# Antibody swaps against a Pseudomonas DUF3144 domain-containing protein

The starting design is an antibody Fv that sits on a mostly helical face of the target, a DUF3144 domain-containing protein from Pseudomonas. All structures and changes in binding described here come from computer prediction, with no laboratory measurement.

Target: MQTTDTALNSNTANAAALSQRLEAINEHVKASSASPAFKDATLKAGLAYAIFLTELEEGGTAHSEEQIQHLLERTEQHCHLYETEFTNLVKGSSEDE

Starting design: VH: EVKLLESGGGLVQPGGSLKLSCAASGFSIRFKYINWVRQAPGKGLEWIGEILTAMGYTNYTPSLKDKFIISRDNAKNTLYLQMIKVRSEDTALYYCVRLVSPYGNSASWGQGTLVTVSA VL: QAVVTQESALTTSPGETVTLTCRSSTGAVTDGNGANWVQEKPDHLFTGLIGGTSNRIPGVPARFSGSLIGDKAALTITGAQTEDEAIYFCALKFDDVWVFGGGTKLTVL

Computed backbone of the complex, before any changes:
Amino acid sequence: MQTTDTALNSNTANAAALSQRLEAINEHVKASSASPAFKDATLKAGLAYAIFLTELEEGGTAHSEEQIQHLLERTEQHCHLYETEFTNLVKGSSEDE
Amino acid sequence: EVKLLESGGGLVQPGGSLKLSCAASGFSIRFKYINWVRQAPGKGLEWIGEILTAMGYTNYTPSLKDKFIISRDNAKNTLYLQMIKVRSEDTALYYCVRLVSPYGNSASWGQGTLVTVSA
Amino acid sequence: QAVVTQESALTTSPGETVTLTCRSSTGAVTDGNGANWVQEKPDHLFTGLIGGTSNRIPGVPARFSGSLIGDKAALTITGAQTEDEAIYFCALKFDDVWVFGGGTKLTVL
Repeated sequence: MQTTDTALNSNTANAAALSQRLEAINEHVKASSASPAFKDATLKAGLAYAIFLTELEEGGTAHSEEQIQHLLERTEQHCHLYETEFTNLVKGSSEDE
Repeated sequence: EVKLLESGGGLVQPGGSLKLSCAASGFSIRFKYINWVRQAPGKGLEWIGEILTAMGYTNYTPSLKDKFIISRDNAKNTLYLQMIKVRSEDTALYYCVRLVSPYGNSASWGQGTLVTVSA
Repeated sequence: QAVVTQESALTTSPGETVTLTCRSSTGAVTDGNGANWVQEKPDHLFTGLIGGTSNRIPGVPARFSGSLIGDKAALTITGAQTEDEAIYFCALKFDDVWVFGGGTKLTVL
């Protein structure tokens, strides 16, 4: 259970959750049977998001609040697209409980 | 307490190789930039390179690019510096360091790990 | 390759204000260069002081401050103390490469 702390802003909590998803996507695509070109494109597209999330998790960034929200949304869209289009198993395969 | 602790230094012959370790404690190395820095006897600090741990991407001082390989094992919370075909000028104290971004936390500098290259 | 230049040596006295500078060969130093300041005391005891131009690392005495002055990054010690006698390095980031300056030997007499 995540404990909310006023010293942590909502952007940091969102970044932590997206970091876990992005890390899982990295590992899944590396292990997949996808073409080398698809793997390279997927990891390259995720690199800018990994840099942004790293800066945010280190306690902030030079980005404005509006830019932070936009980048968090773009990061979520990247994760969502991969999770639904390439690895549908992630969404539902562990739900036998 | 946040710490980065270097190990794996020692005596190595010219042309040999050596792999240094940097164990992190008190924080996760995931989604961090971690740096390697060295100081040769009587010299200043030289930045070797960094790693973005999330993706394993590395950047190096251009003149050192072919001499070192930085890597990490996120599960072990550990970074590595592989030294390749060492030469006498590679004798130095080697440090792993978080150089502080405007918004980041910093780790303490340790005492480093000494690499001595001797025939 | 960018070169980062610092004064080789400076002398001050207890209670004085002294400013160390950090110059880039490529042009004016900006916040984008993320200046870091590090103190070296004998025997190779390194302590981070400032990161991101002006952010004092937790635990560092308030007399240490970082700024941009003109085209340079600067470390200012307001009210220098005898224990501040040390070598001070700056580091600047150029794209994805950090470059250290040669260090400034500060003597406090």

HC and LC denote the antibody's heavy and light chains, each numbered sequentially. HC Phe31, Tyr33, Leu52, Met55 and Tyr57 cover a largely nonpolar patch that includes target Leu43, Leu47, Ala50, Leu53 and Thr54. HC Arg30 and Arg98 form salt bridges with target Glu23 and Glu58, respectively, while HC Tyr103 lies along a target loop.

## HC Phe31Ile and Met55Ile

In CDR-H1, Phe31 touches target Ser19, Glu23, Ala50, Leu53 and Thr54. In CDR-H2, Met55 touches target Asn26, Leu43, Leu47 and Ala50. Swapping both for isoleucine gives a large predicted gain, and this mutant becomes the current lead.

HC Ile31 gives up target Glu23 and Ala50 for Ala15 and Glu57, while HC Ile55 adds target Leu22. HC Leu52 also gains target Ala50 and Ile51, and HC Tyr57 gains Leu43. The compact, branched side chains may let the loops settle closer, though neither swap can be credited alone.

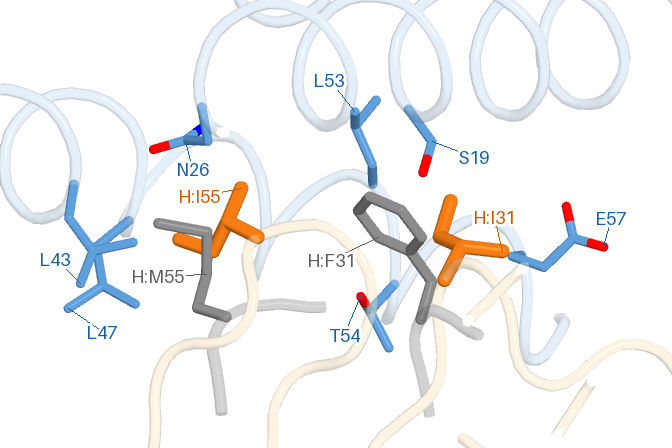
HC Phe31Ile and Met55Ile, with old side chains in gray, new ones in orange and target residues, including Ser19, Leu43, Leu47 and Thr54, in blue. Only one of the repeated predictions is pictured each time, with dashes for its possible hydrogen bonds; only those that persist from model to model count as bonds in the text.

## HC Asn105Leu

Asn105 in CDR-H3 only grazes target Glu58. With leucine here, predicted affinity falls sharply, so asparagine stays.

The mutant cannot be placed reliably on the target. So light a contact does not explain the loss, but asparagine may help shape the loop or suit the acidic surroundings better.

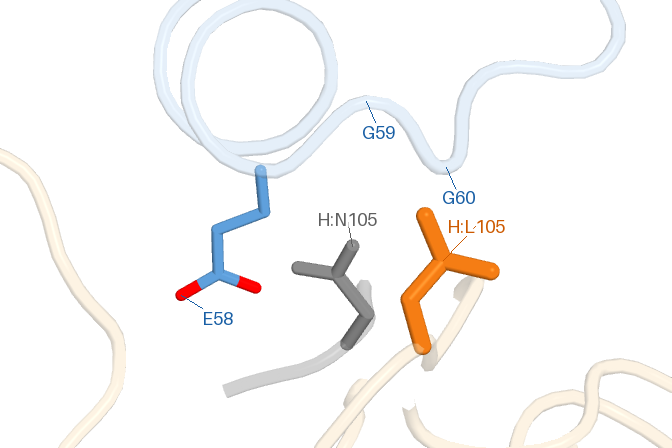
HC Asn105Leu with target Glu58, Gly59 and Gly60.

## HC Arg30Thr

Arg30 in CDR-H1 forms a salt bridge with target Glu23. The swap to threonine is predicted to weaken binding and is dropped.

Thr30 makes no stable target contact. HC Arg72 takes over the salt bridge, but HC Asn74 loses its packing on target Glu23, and HC Ile55 and Tyr57 lose target Leu43. Threonine is probably too short to reach the glutamate, letting the interface shift.

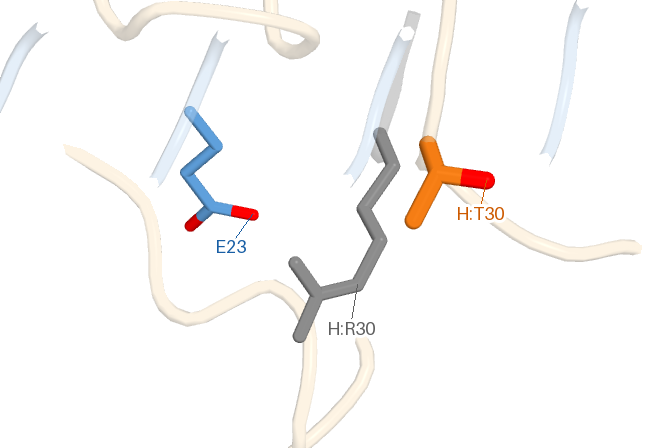
HC Arg30Thr with target Glu23.

## HC Tyr103Trp

Tyr103 in CDR-H3 rests on target Gly60, Thr61 and Ala62. Tryptophan brings a predicted loss, leaving the lead unchanged.

Trp103 keeps target Gly60 and Thr61 but trades Ala62 for Glu55. Its broad, rigid ring system may fit this loop less comfortably.

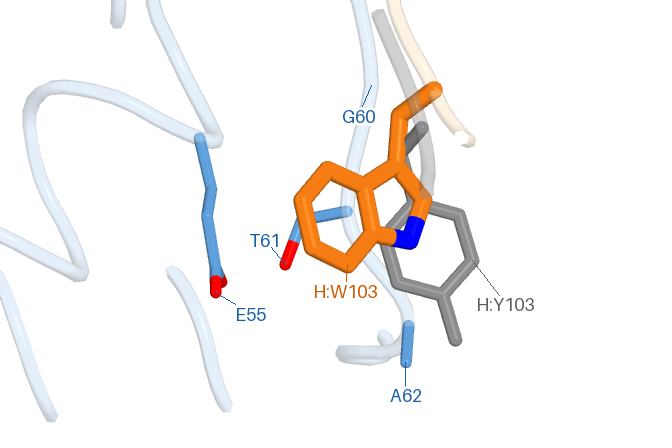
HC Tyr103Trp with target Glu55, Gly60, Thr61 and Ala62.

## HC Ile34Leu

Ile34 in CDR-H1 has no consistent contact with the target. Predicted affinity rises with leucine, and the swap joins the current lead.

Leu34 also stays off the target, so contacts do not explain the gain. It may alter the internal packing that supports CDR-H1.

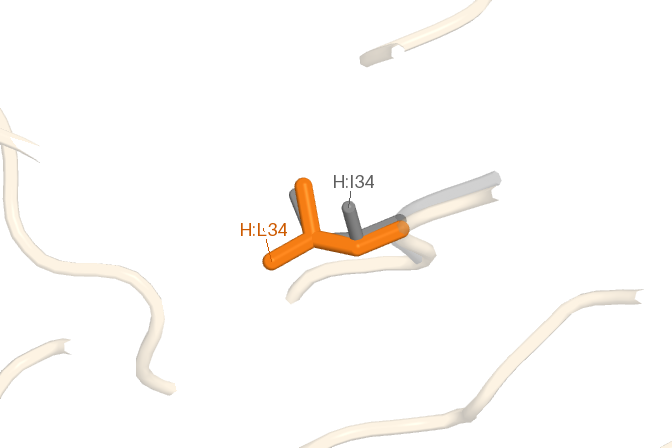
HC Ile34Leu, with no target residue close enough to draw.

## HC Ala54Val

Ala54 in CDR-H2 just brushes target Ser19, Leu22, Glu23 and Ala50. Valine is predicted to strengthen binding and is carried forward.

Val54 packs against target Ser19 and Ala50. Its extra methyl groups probably fill space that alanine leaves open beside these small residues.

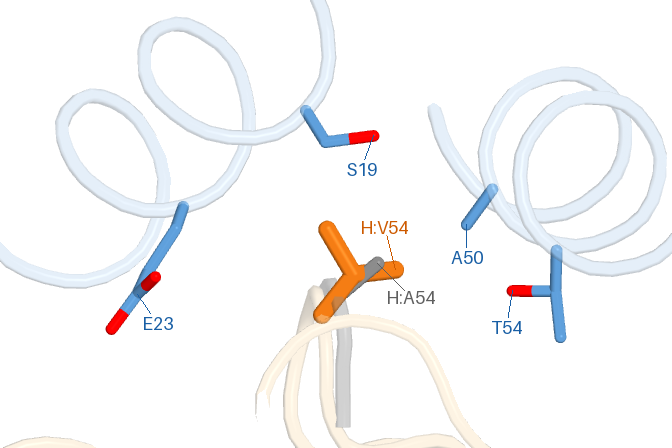
HC Ala54Val with target Ser19, Glu23, Ala50 and Thr54.

## HC Ile31Leu

In the current lead, Ile31 touches target Ser19, Thr54 and Glu57. Leucine leaves predicted affinity about level, and isoleucine is retained.

Leu31 keeps those partners and adds target Leu53, while HC Tyr103 picks up target Glu55. The site seems to accept either branching pattern, and added contacts need not bring a predicted gain.

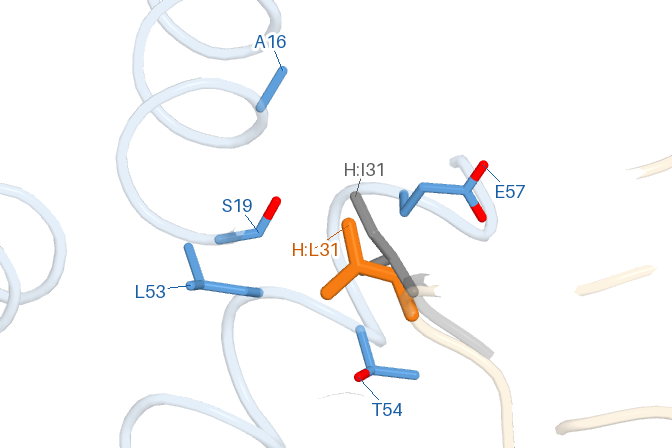
HC Ile31Leu with target Ser19, Leu53, Thr54 and Glu57.

## HC Ile55Val

Ile55 nestles among target Leu22, Asn26, Leu43, Leu47 and Ala50. Shortening it to valine lowers predicted affinity, so the swap is set aside.

Val55 loses target Leu47 and keeps the rest. Isoleucine's additional carbon likely helps fill this leucine-lined hollow.

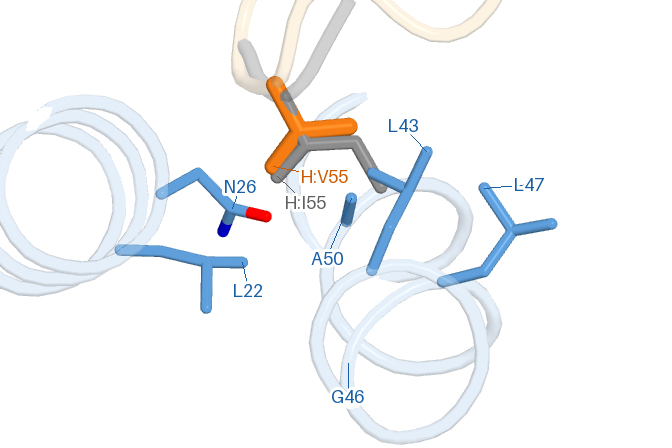
HC Ile55Val with target Leu22, Asn26, Leu43, Leu47 and Ala50.

## HC Tyr33Asp

Tyr33 in CDR-H1 leans on target Thr54. The aspartate mutant shows a predicted loss and does not replace the lead.

Asp33 hardly reaches that threonine. Losing the ring removes packing surface, and a negative charge may be unwelcome on a target face rich in glutamates.

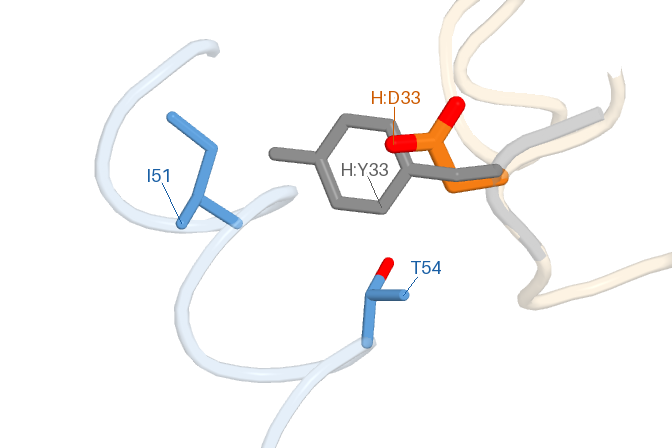
HC Tyr33Asp with target Ile51 and Thr54.

## HC Tyr103Arg

Arginine now replaces the tyrosine that lies along target Gly60, Thr61 and Ala62. Predicted binding is essentially unchanged, and tyrosine stays.

Arg103 touches the same loop residues. Together with the tryptophan mutant, this suggests that following the loop's contour matters more than having an aromatic ring.

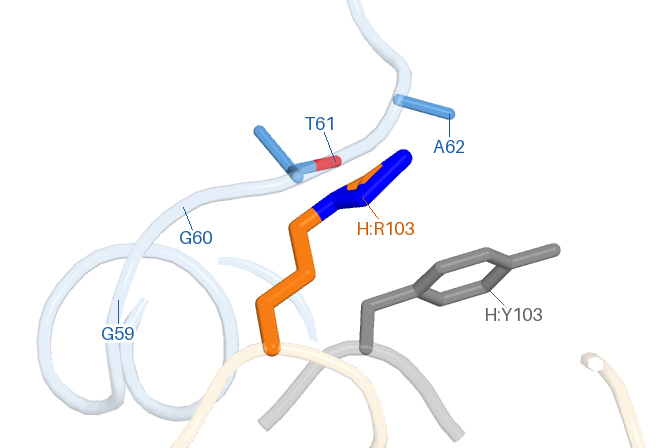
HC Tyr103Arg with target Gly59, Gly60, Thr61 and Ala62.

## HC Tyr57Thr

Tyr57 in CDR-H2 covers target Leu43 and Leu47. Threonine is predicted to weaken binding greatly and is not kept.

No dependable binding pose emerges, so the new contacts are unknown. A short side chain probably cannot shield those leucines as the ring does.

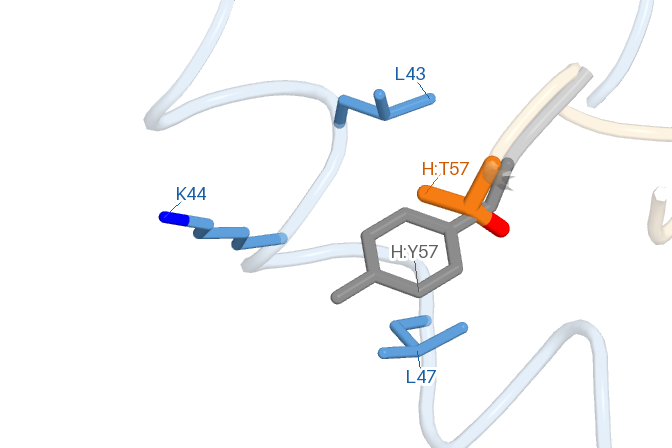
HC Tyr57Thr laid onto the current lead's pose, with target Leu43, Lys44 and Leu47.

## HC Ile31Met and Ile55Arg

Ile31 contacts target Ser19, Thr54 and Glu57, while Ile55 occupies the hollow lined by target Leu22, Leu43 and Leu47. Changing them to methionine and arginine, respectively, produces a large predicted loss, and both isoleucines remain.

This mutant's position on the target is uncertain. Burying a charge among leucines is a plausible cause, but the methionine could contribute, since neither swap is tested alone.

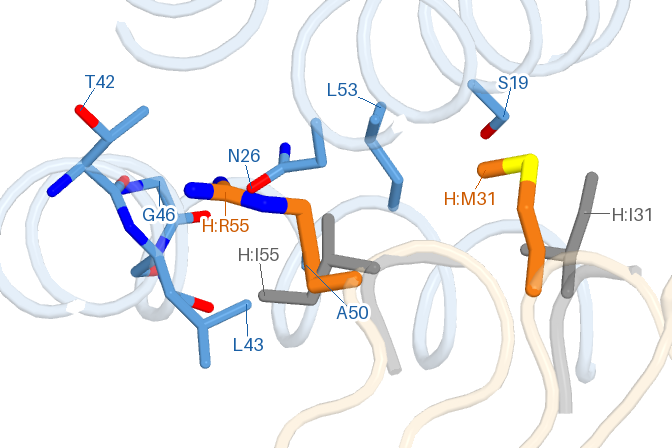
HC Ile31Met and Ile55Arg laid onto the current lead's pose, with target Ser19, Asn26, Leu43, Leu47 and Leu53.

## HC Tyr33Phe

This swap removes the hydroxyl from the tyrosine resting on target Thr54. Predicted affinity holds steady, and the lead keeps tyrosine.

Phe33 preserves the contact. Set beside the aspartate mutant, it suggests that the ring does the work and the hydroxyl is dispensable.

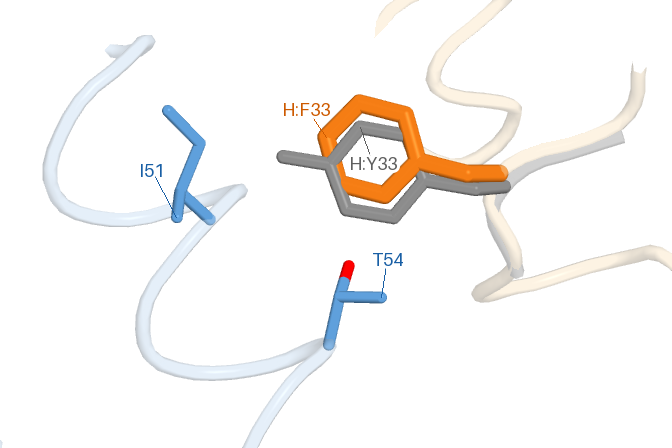
HC Tyr33Phe with target Ile51 and Thr54.

## LC Trp98Tyr

LC Trp98 in CDR-L3 makes no persistent target contact. Tyrosine has little effect on predicted binding and is not adopted.

LC Tyr98 is likewise clear of the target, consistent with an interface built from the HC.

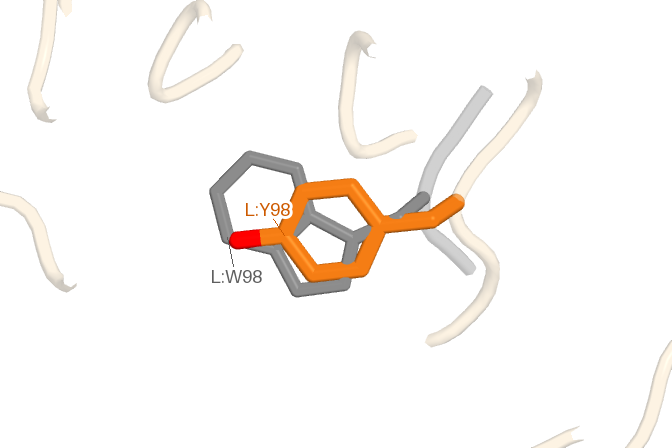
LC Trp98Tyr, with no target residue near enough to show.

## HC Arg30Gln

Glutamine replaces the arginine that pairs with target Glu23. There is no clear predicted gain or loss, so arginine remains.

Gln30 forms a hydrogen bond with the same glutamate. Given threonine's predicted loss, polar reach appears more important here than positive charge.

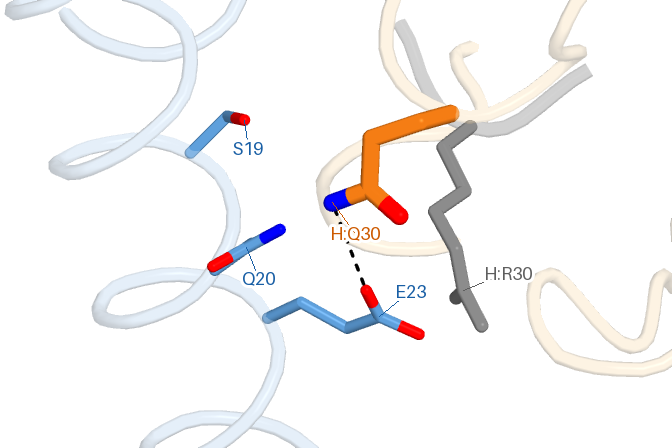
HC Arg30Gln with target Ser19, Gln20 and Glu23.

## HC Val54Ile

Val54 sits against target Ser19 and Ala50. With isoleucine, predicted affinity is much the same, and valine is kept.

Ile54 retains target Ala50, leaves Ser19 and reaches Leu22 and Leu53. Beyond valine's size, extra bulk seems only to redistribute the packing.

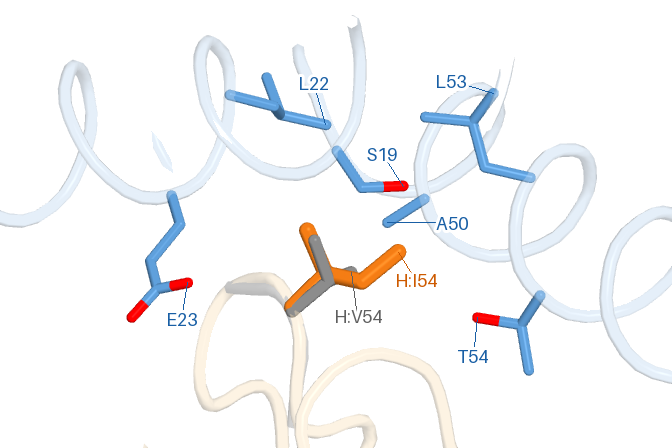
HC Val54Ile with target Ser19, Leu22, Ala50 and Leu53.

## The resulting design

The best design overall carries HC Phe31Ile, Ile34Leu, Ala54Val and Met55Ile. It is predicted to bind much more strongly than the start, and its interface is modelled with confidence.

Final design: VH: EVKLLESGGGLVQPGGSLKLSCAASGFSIRIKYLNWVRQAPGKGLEWIGEILTVIGYTNYTPSLKDKFIISRDNAKNTLYLQMIKVRSEDTALYYCVRLVSPYGNSASWGQGTLVTVSA VL: QAVVTQESALTTSPGETVTLTCRSSTGAVTDGNGANWVQEKPDHLFTGLIGGTSNRIPGVPARFSGSLIGDKAALTITGAQTEDEAIYFCALKFDDVWVFGGGTKLTVL

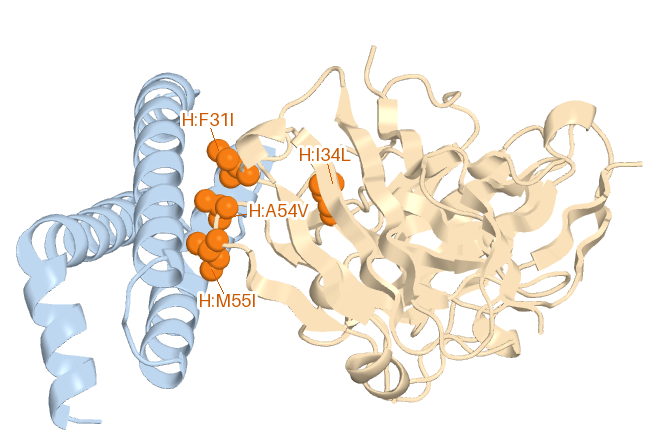
The whole final complex, with the target in pale blue, the antibody in pale orange and side chains that differ from the start as orange spheres.

## What this target wants

The predictions favor close nonpolar packing from CDR-H2: isoleucine at HC 55 and tyrosine at HC 57 over target Leu43 and Leu47, and valine or isoleucine at HC 54 against target Ala50. In CDR-H1, they favor isoleucine or leucine at HC 31 and an aromatic ring at HC 33, both on target Thr54, supported by leucine at HC 34.

Around this core, the predictions favor a long polar side chain at HC 30 for target Glu23, tyrosine or arginine at HC 103 along the target loop, and asparagine at HC 105. The final model also has salt bridges from HC Lys32, Arg72 and Arg98 to target Glu57, Glu27 and Glu58, respectively, although HC Arg72 lies near the like-charged target Lys30. No swap tests these antibody residues or the packing of HC Leu52.

The predictions argue against shortening the side chains at HC 30, 55 or 57 to threonine or valine as tried here, and against aspartate at HC 33, tryptophan at HC 103 and leucine at HC 105. A charge at HC 55 also looks risky, though that evidence comes only from a paired swap.